# Mutating a minibinder against a clostridial SLH domain

A lone tyrosine sat on a loop of the binding site, alongside helices rich in methionine and leucine. The target was an SLH domain-containing protein from Clostridia, possibly just one domain of it, and its partner was a helical minibinder of 87 residues.

Target sequence: MGITGGIGNNMYAPDKEITRQEMFTLLYNALEVIDRLPEGTSGKPLSTFSDADRIASWAKDAMALMTETGTISGNGGKLFPANTITRAEMAQVLYNLLVK

Starting binder: MSREEIERRIDALFGMFAFFLEIVVELDPDAAEDRRELAEARGDRERYRETVLRVADELIERRRREGRDSVLYRLLRAMFEELQRMQ

Predicted structure:
Amino acid sequence: MGITGGIGNNMYAPDKEITRQEMFTLLYNALEVIDRLPEGTSGKPLSTFSDADRIASWAKDAMALMTETGTISGNGGKLFPANTITRAEMAQVLYNLLVK
Amino acid sequence: MSREEIERRIDALFGMFAFFLEIVVELDPDAAEDRRELAEARGDRERYRETVLRVADELIERRRREGRDSVLYRLLRAMFEELQRMQ
Repeated sequence: MGITGGIGNNMYAPDKEITRQEMFTLLYNALEVIDRLPEGTSGKPLSTFSDADRIASWAKDAMALMTETGTISGNGGKLFPANTITRAEMAQVLYNLLVK
Repeated sequence: MSREEIERRIDALFGMFAFFLEIVVELDPDAAEDRRELAEARGDRERYRETVLRVADELIERRRREGRDSVLYRLLRAMFEELQRMQ
């Protein structure tokens, strides 16, 4: 059974393709519940990213906070909100939140 | 919202939670058994779902009792509670 790593069946979720904006919205909501939303403006306003208009309306607050606080930085002036999040990216984001 | 839409949203939330849980157990050197249980359940949709919910519940409580209720585990608990509220 040791199968295809990252298989796309719903193996019952670890193989589900989760977009960056979906995961960051969940994370934002959880951080709000525990009163640990990141603060500061060391990052960039959402409007500076050329793909900001591709962010779903339900993800705008989360993406804005994450970029404005420098929790995520994008790449090449873009945030890629619909791209699938990787484990490495999520681990980096958690490191950024927990070290600060 | 229709029943099918609700079920799809619950499945999506479950998927995001399971993804987060698997990262948490990878990052915690003391969670090797939890990691093994999740790995053993990955062949079966219903078994994996049951295992994720049980491991999450037990791990969150265990770390709280041990005085290791770090920000990471408080995040995990908040996500778990949201998932439970929708189920």

Every structure and binding effect here, however believable, was computed rather than measured.

At the start, binder helix 1 lay across target Met23, Leu26 and Met90, helix 3 met that tyrosine, Tyr12, and helix 4 covered target Leu27, Ala30, Ile34 and Leu98. Each variant was made from the best design so far.

Variant 1. I23F enlarged a helix 1 isoleucine that rested on target Met90. The mutation shifted predicted binding very unfavorably and was dropped. The phenylalanine met target Ala91 and Leu94, while the binder moved and lost contacts earlier in helix 1, suggesting that the ring was too bulky for the original fit.

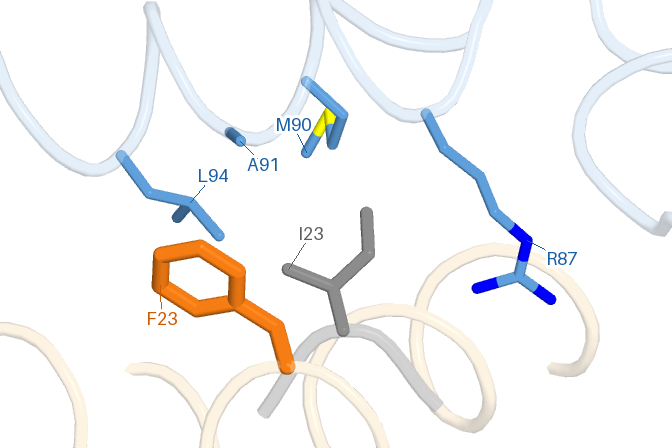
I23F is shown with the old side chain gray, the new one orange, and target Arg87, Met90, Ala91 and Leu94 blue. Dashes in these pictures mark polar contacts in a single prediction; the text counts only contacts that most of the models share.

Variant 2. G43K replaced a binder loop glycine that grazed target Tyr12. The predicted verdict was a loss. The lysine only brushed target Met11, and the binder shifted, shedding some helix 1 contacts. The loop may have relied on glycine's backbone freedom.

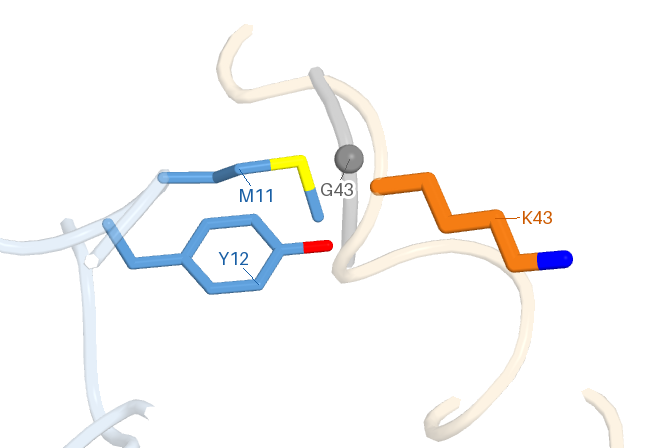
G43K is shown near target Met11 and Tyr12, with the old binder laid onto the new pose.

Variant 3. R45K changed the helix 3 arginine lying against target Tyr12, and A78M the helix 4 alanine against target Ala30 and Val33. With both in place, the binder was predicted to fall far below the best design so far, and it could not be placed reliably. Methionine may have crowded a snug helix contact, though either mutation could have been responsible.

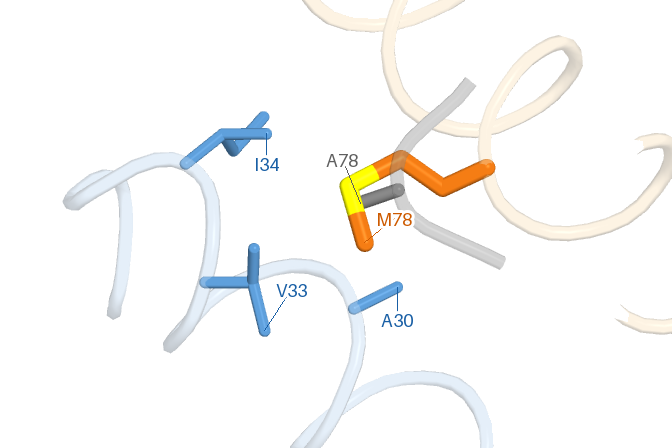
A78M is shown with target Ala30, Val33 and Ile34.

Variant 4. F17P and A18V altered helix 1, where Phe17 had no lasting target contact and Ala18 skimmed target Tyr12. Together they shifted modelled binding sharply for the worse, leaving no dependable pose. Proline lacks the backbone hydrogen that a helix needs, making it the likelier culprit, but it was not tested alone.

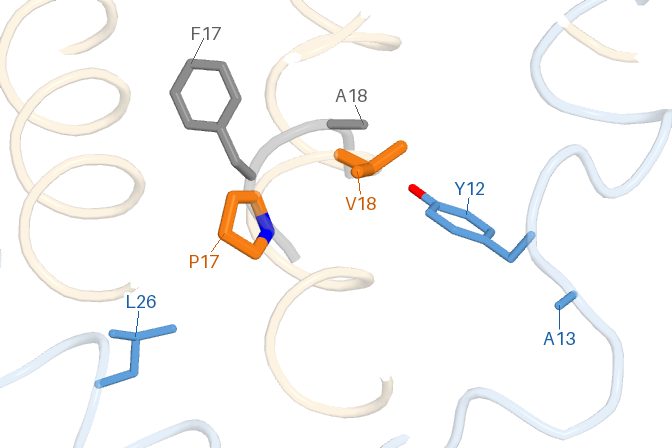
A18V and F17P are shown with target Tyr12, Ala13 and Leu26.

Variant 5. D44L replaced a binder loop aspartate with no steady partner, and R45V the arginine on target Tyr12. The computed verdict was a large loss. Neither new side chain held the target, and the binder moved, bringing its Glu82 onto target Leu26 and Asn29 while helix 1 lost contacts. Losing the arginine's long contact with the ring may have mattered, although position 45 never changed alone.

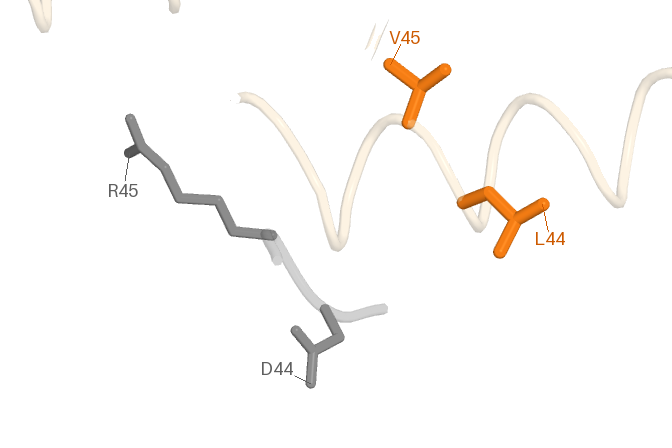
R45V and D44L are shown with the old binder superposed on the new pose and no target residue near enough to draw.

Variant 6. F19L and L27F both fell in helix 1, where Phe19 nestled among target Ile18, Met23, Ile85, Thr86, Arg87 and Met90, and binder Leu27 just reached target Leu94. The variant was predicted to underperform the best design so far by a wide margin. In a shifted pose, Leu19 kept only target Arg87 and Met90, and Phe27 found no steady contact. Leucine probably underfilled the pocket.

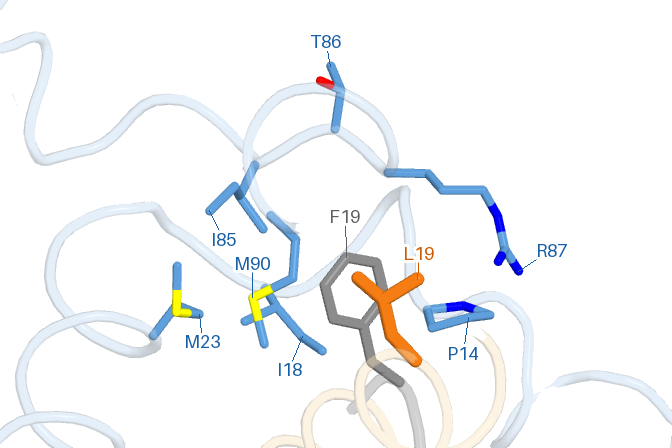
F19L is shown among target Pro14, Ile18, Met23, Ile85, Thr86, Arg87 and Met90.

Variant 7. F19L changed the same pocket residue, now with V71A, which shortened a helix 4 valine on target Leu98. The pair shifted predicted binding very unfavorably, and no trustworthy pose emerged. Both F19L variants thus pointed to a need for the ring, though neither isolated it.

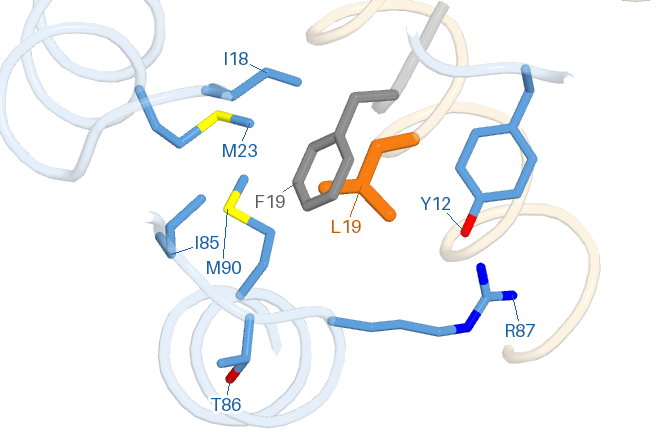
F19L is shown among target Tyr12, Ile18, Met23, Ile85, Thr86, Arg87 and Met90.

Variant 8. A12S added a hydroxyl to a helix 1 alanine that brushed target Lys16. The predicted verdict was a gain, and the mutation was carried forward. The serine lightly touched target Glu22, and a small polar group plausibly suited this charged edge of the site.

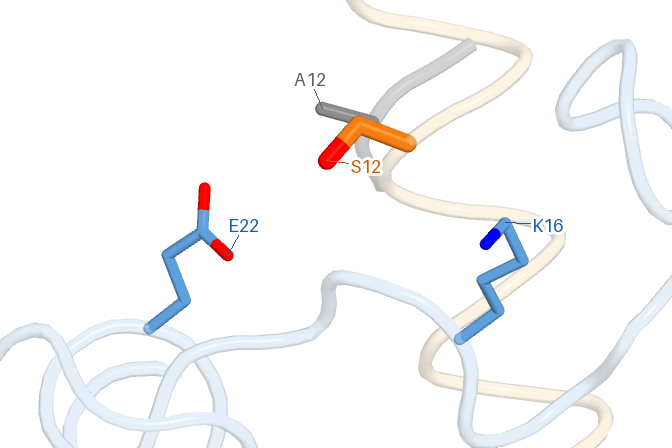
A12S is shown with target Lys16 and Glu22.

Variant 9. E22I and E26H replaced two helix 1 glutamates: binder Glu22 grazed target Pro14 and Arg87, and Glu26 formed a salt bridge with that arginine. So changed, the binder was predicted to trail the best design so far badly, and it had no reliable placement. Removing both negative charges beside the arginine was a plausible cause.

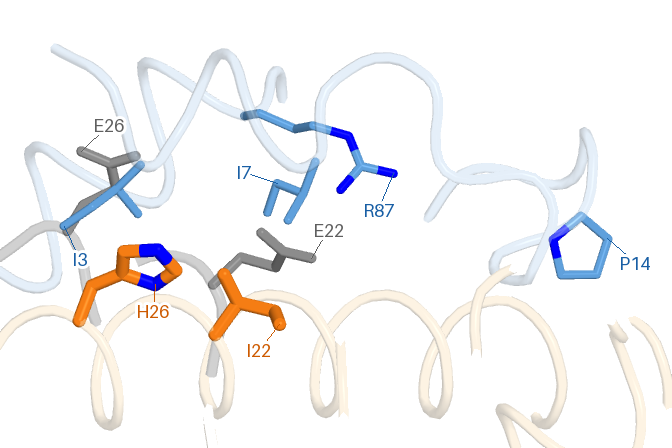
E22I and E26H are shown with target Ile3, Ile7, Pro14 and Arg87.

Variant 10. L72A trimmed a helix 4 leucine that leaned on target Leu98. It shifted computed binding steeply downward, and the binder found no convincing pose. Lost hydrophobic packing was one possible reason, but without a pose that remained a guess.

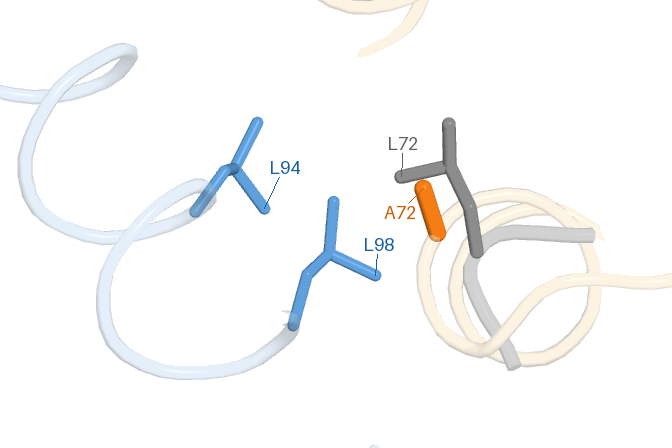
L72A is shown with target Leu94 and Leu98.

Variant 11. E82Q neutralized a helix 4 glutamate that had no consistent target contact. The modelled verdict was a gain, and it joined A12S in the best design so far. The glutamine made glancing contact with target Leu26 and Asn29. An amide may have been easier than a charge to accommodate beside the hydrophobic patch.

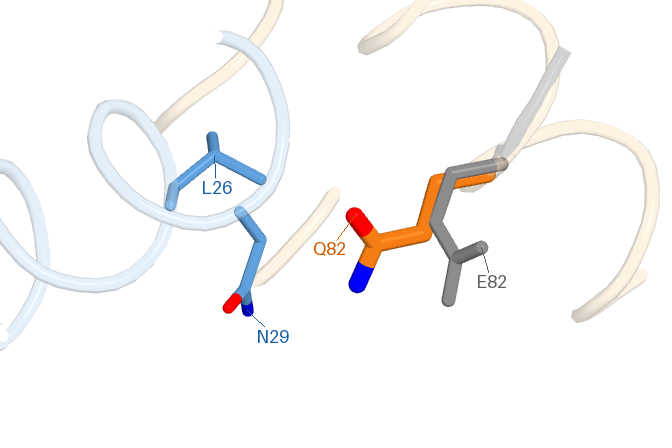
E82Q is shown with target Leu26 and Asn29.

Variant 12. Y48T replaced the helix 3 tyrosine lying against target Tyr12. With threonine in place, the binder roughly matched the best design so far in predicted binding, and the mutation was not kept. Thr48 met target Met11 and Tyr12, binder Asp11 hydrogen-bonded to that tyrosine, and binder Glu22 paired with target Arg87, perhaps offsetting the missing ring.

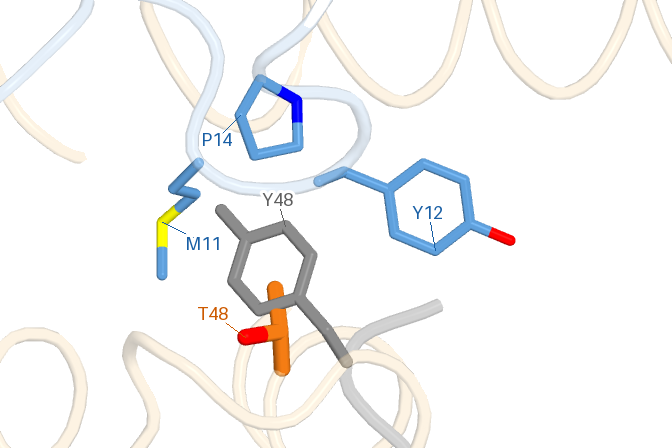
Y48T is shown with target Met11, Tyr12 and Pro14.

Variant 13. D44N changed the binder loop aspartate, now skimming target Asn10, and L72S the leucine now resting on target Leu94 and Leu98. They left predicted binding about where it was and were not adopted. Both new residues touched the same partners lightly. The contacts did not explain why serine was tolerated here when alanine alone was not, so lost bulk could not be the whole story.

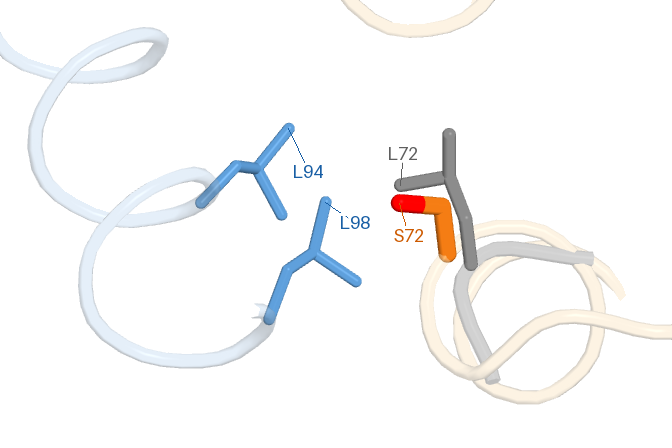
L72S is shown with target Leu94 and Leu98.

Variant 14. F20V shrank a helix 1 phenylalanine that spanned target Met23, Met90 and Leu94. The predicted verdict was a loss. Valine reached only Met23 of these, and helix 4 also gave up some contacts. The side chain was apparently too short to bridge the patch.

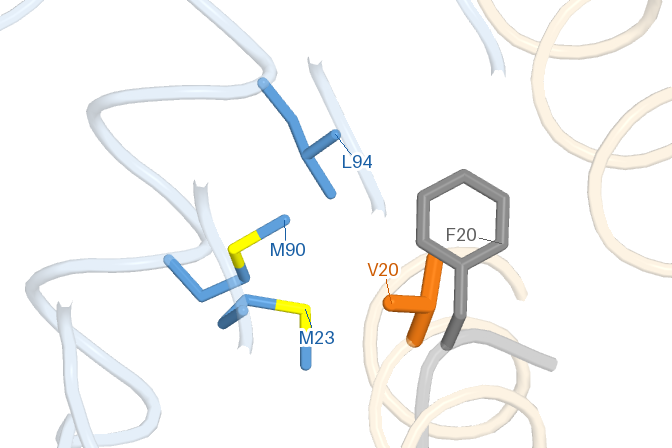
F20V is shown with target Met23, Met90 and Leu94.

Variant 15. F20Q put an amide in place of the same ring. With it, the binder was predicted to fall far short of the best design so far. The glutamine retained only target Leu94. Its poorer showing than valine suggested that polarity on this oily surface added to the cost of lost packing.

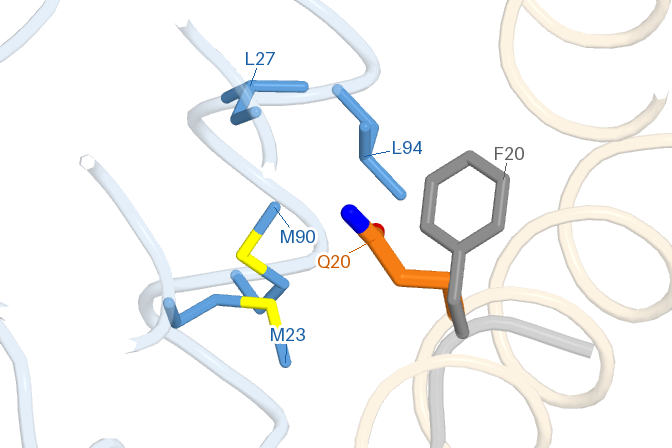
F20Q is shown with target Met23, Leu27, Met90 and Leu94.

Variant 16. L13G removed a helix 1 side chain that sat on target Leu26. This shifted modelled binding unfavorably. Glycine made no steady contact, and binder Phe20 came away from target Met23. Lost packing and a more flexible helix could both have contributed.

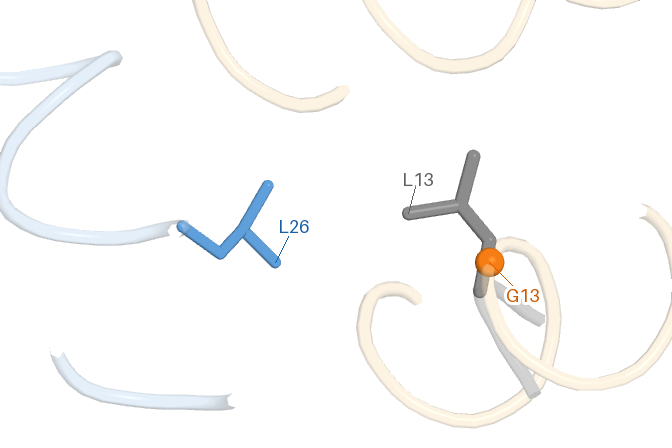
L13G is shown with target Leu26.

Variant 17. M16S shortened a helix 1 methionine touching target Ile18, Glu22, Met23 and Leu26, while V71L lengthened the valine on target Arg36 and Leu98. The computed verdict was a gain, and both were carried forward. Ser16 still met target Met23 and Leu26, Leu71 kept the valine's partners, and binder Ser12 gained a hydrogen bond to target Glu22. The smaller residue may have made room for that bond, or leucine may have fitted more closely; their effects were not separated.

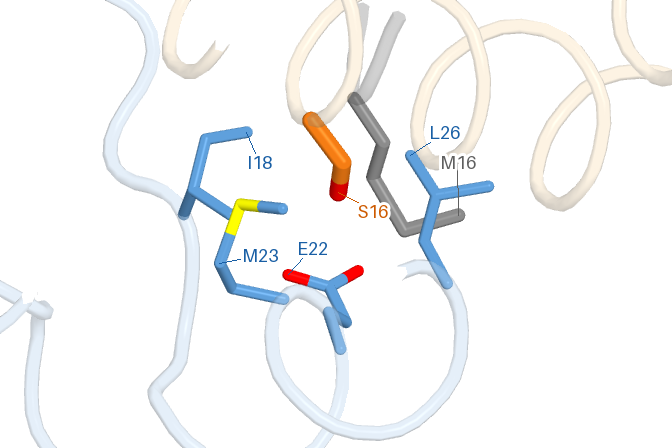
M16S is shown with target Ile18, Glu22, Met23 and Leu26.

Variant 18. E22V replaced binder Glu22, by now salt-bridged to target Arg87. With valine there, the binder was predicted to run about level with the best design so far, which stayed unchanged. Valine scarcely reached the arginine, so this bridge seemed dispensable, perhaps because binder Glu26 remained.

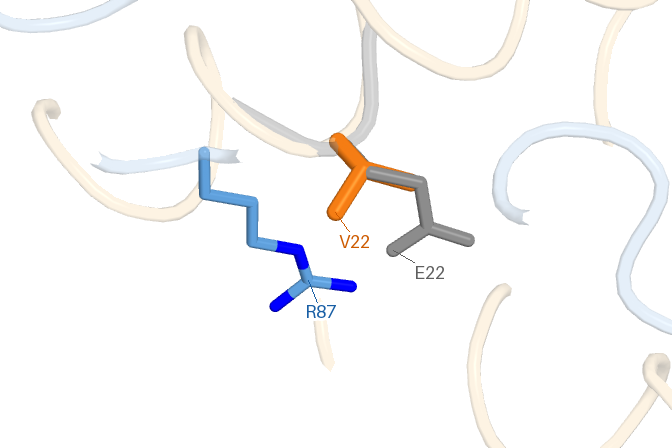
E22V is shown near target Arg87, with the old binder laid onto the new pose.

The best design overall carried A12S, M16S, V71L and E82Q. It had a confidently modelled interface and was predicted to be far better than the start.

Final binder: MSREEIERRIDSLFGSFAFFLEIVVELDPDAAEDRRELAEARGDRERYRETVLRVADELIERRRREGRDSLLYRLLRAMFEQLQRMQ

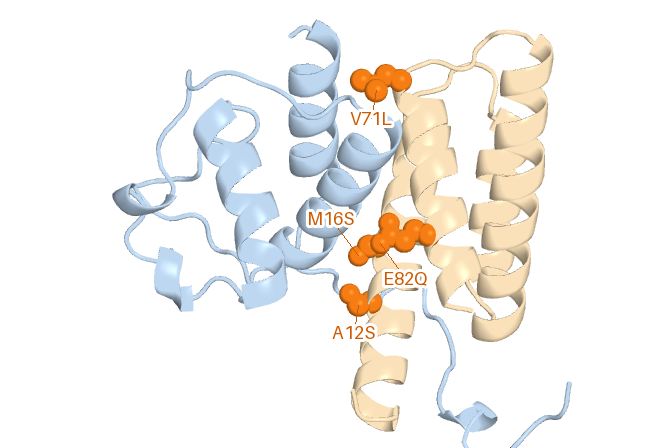
The final complex is shown with the target pale blue, the binder pale orange, and the side chains that differ from the start as orange spheres.

The predictions favored a hydrophobic core built on binder helix 1: phenylalanines at 19 and 20 against target Met23 and Met90, leucine at 13 on target Leu26, and isoleucine rather than phenylalanine at 23. On helix 4, Leu75, Ala78 and Met79 covered the surface around target Ala30, though none was tested alone. Around that core, the predictions preferred neutral polar residues, with binder Ser12 by target Glu22 and binder Gln82 near target Asn29, and they favored binder Ser16 and Leu71 as a pair.

The binder changes to avoid, by the same predictions, were smaller or polar replacements for the core rings, glycine at 13, lysine at 43 and alanine at 72. Paired mutations also cautioned against proline in helix 1, bulk at 78, replacing Arg45, and removing both glutamates near target Arg87. Valine at 22 and threonine at 48 were tolerated, but brought no predicted advantage.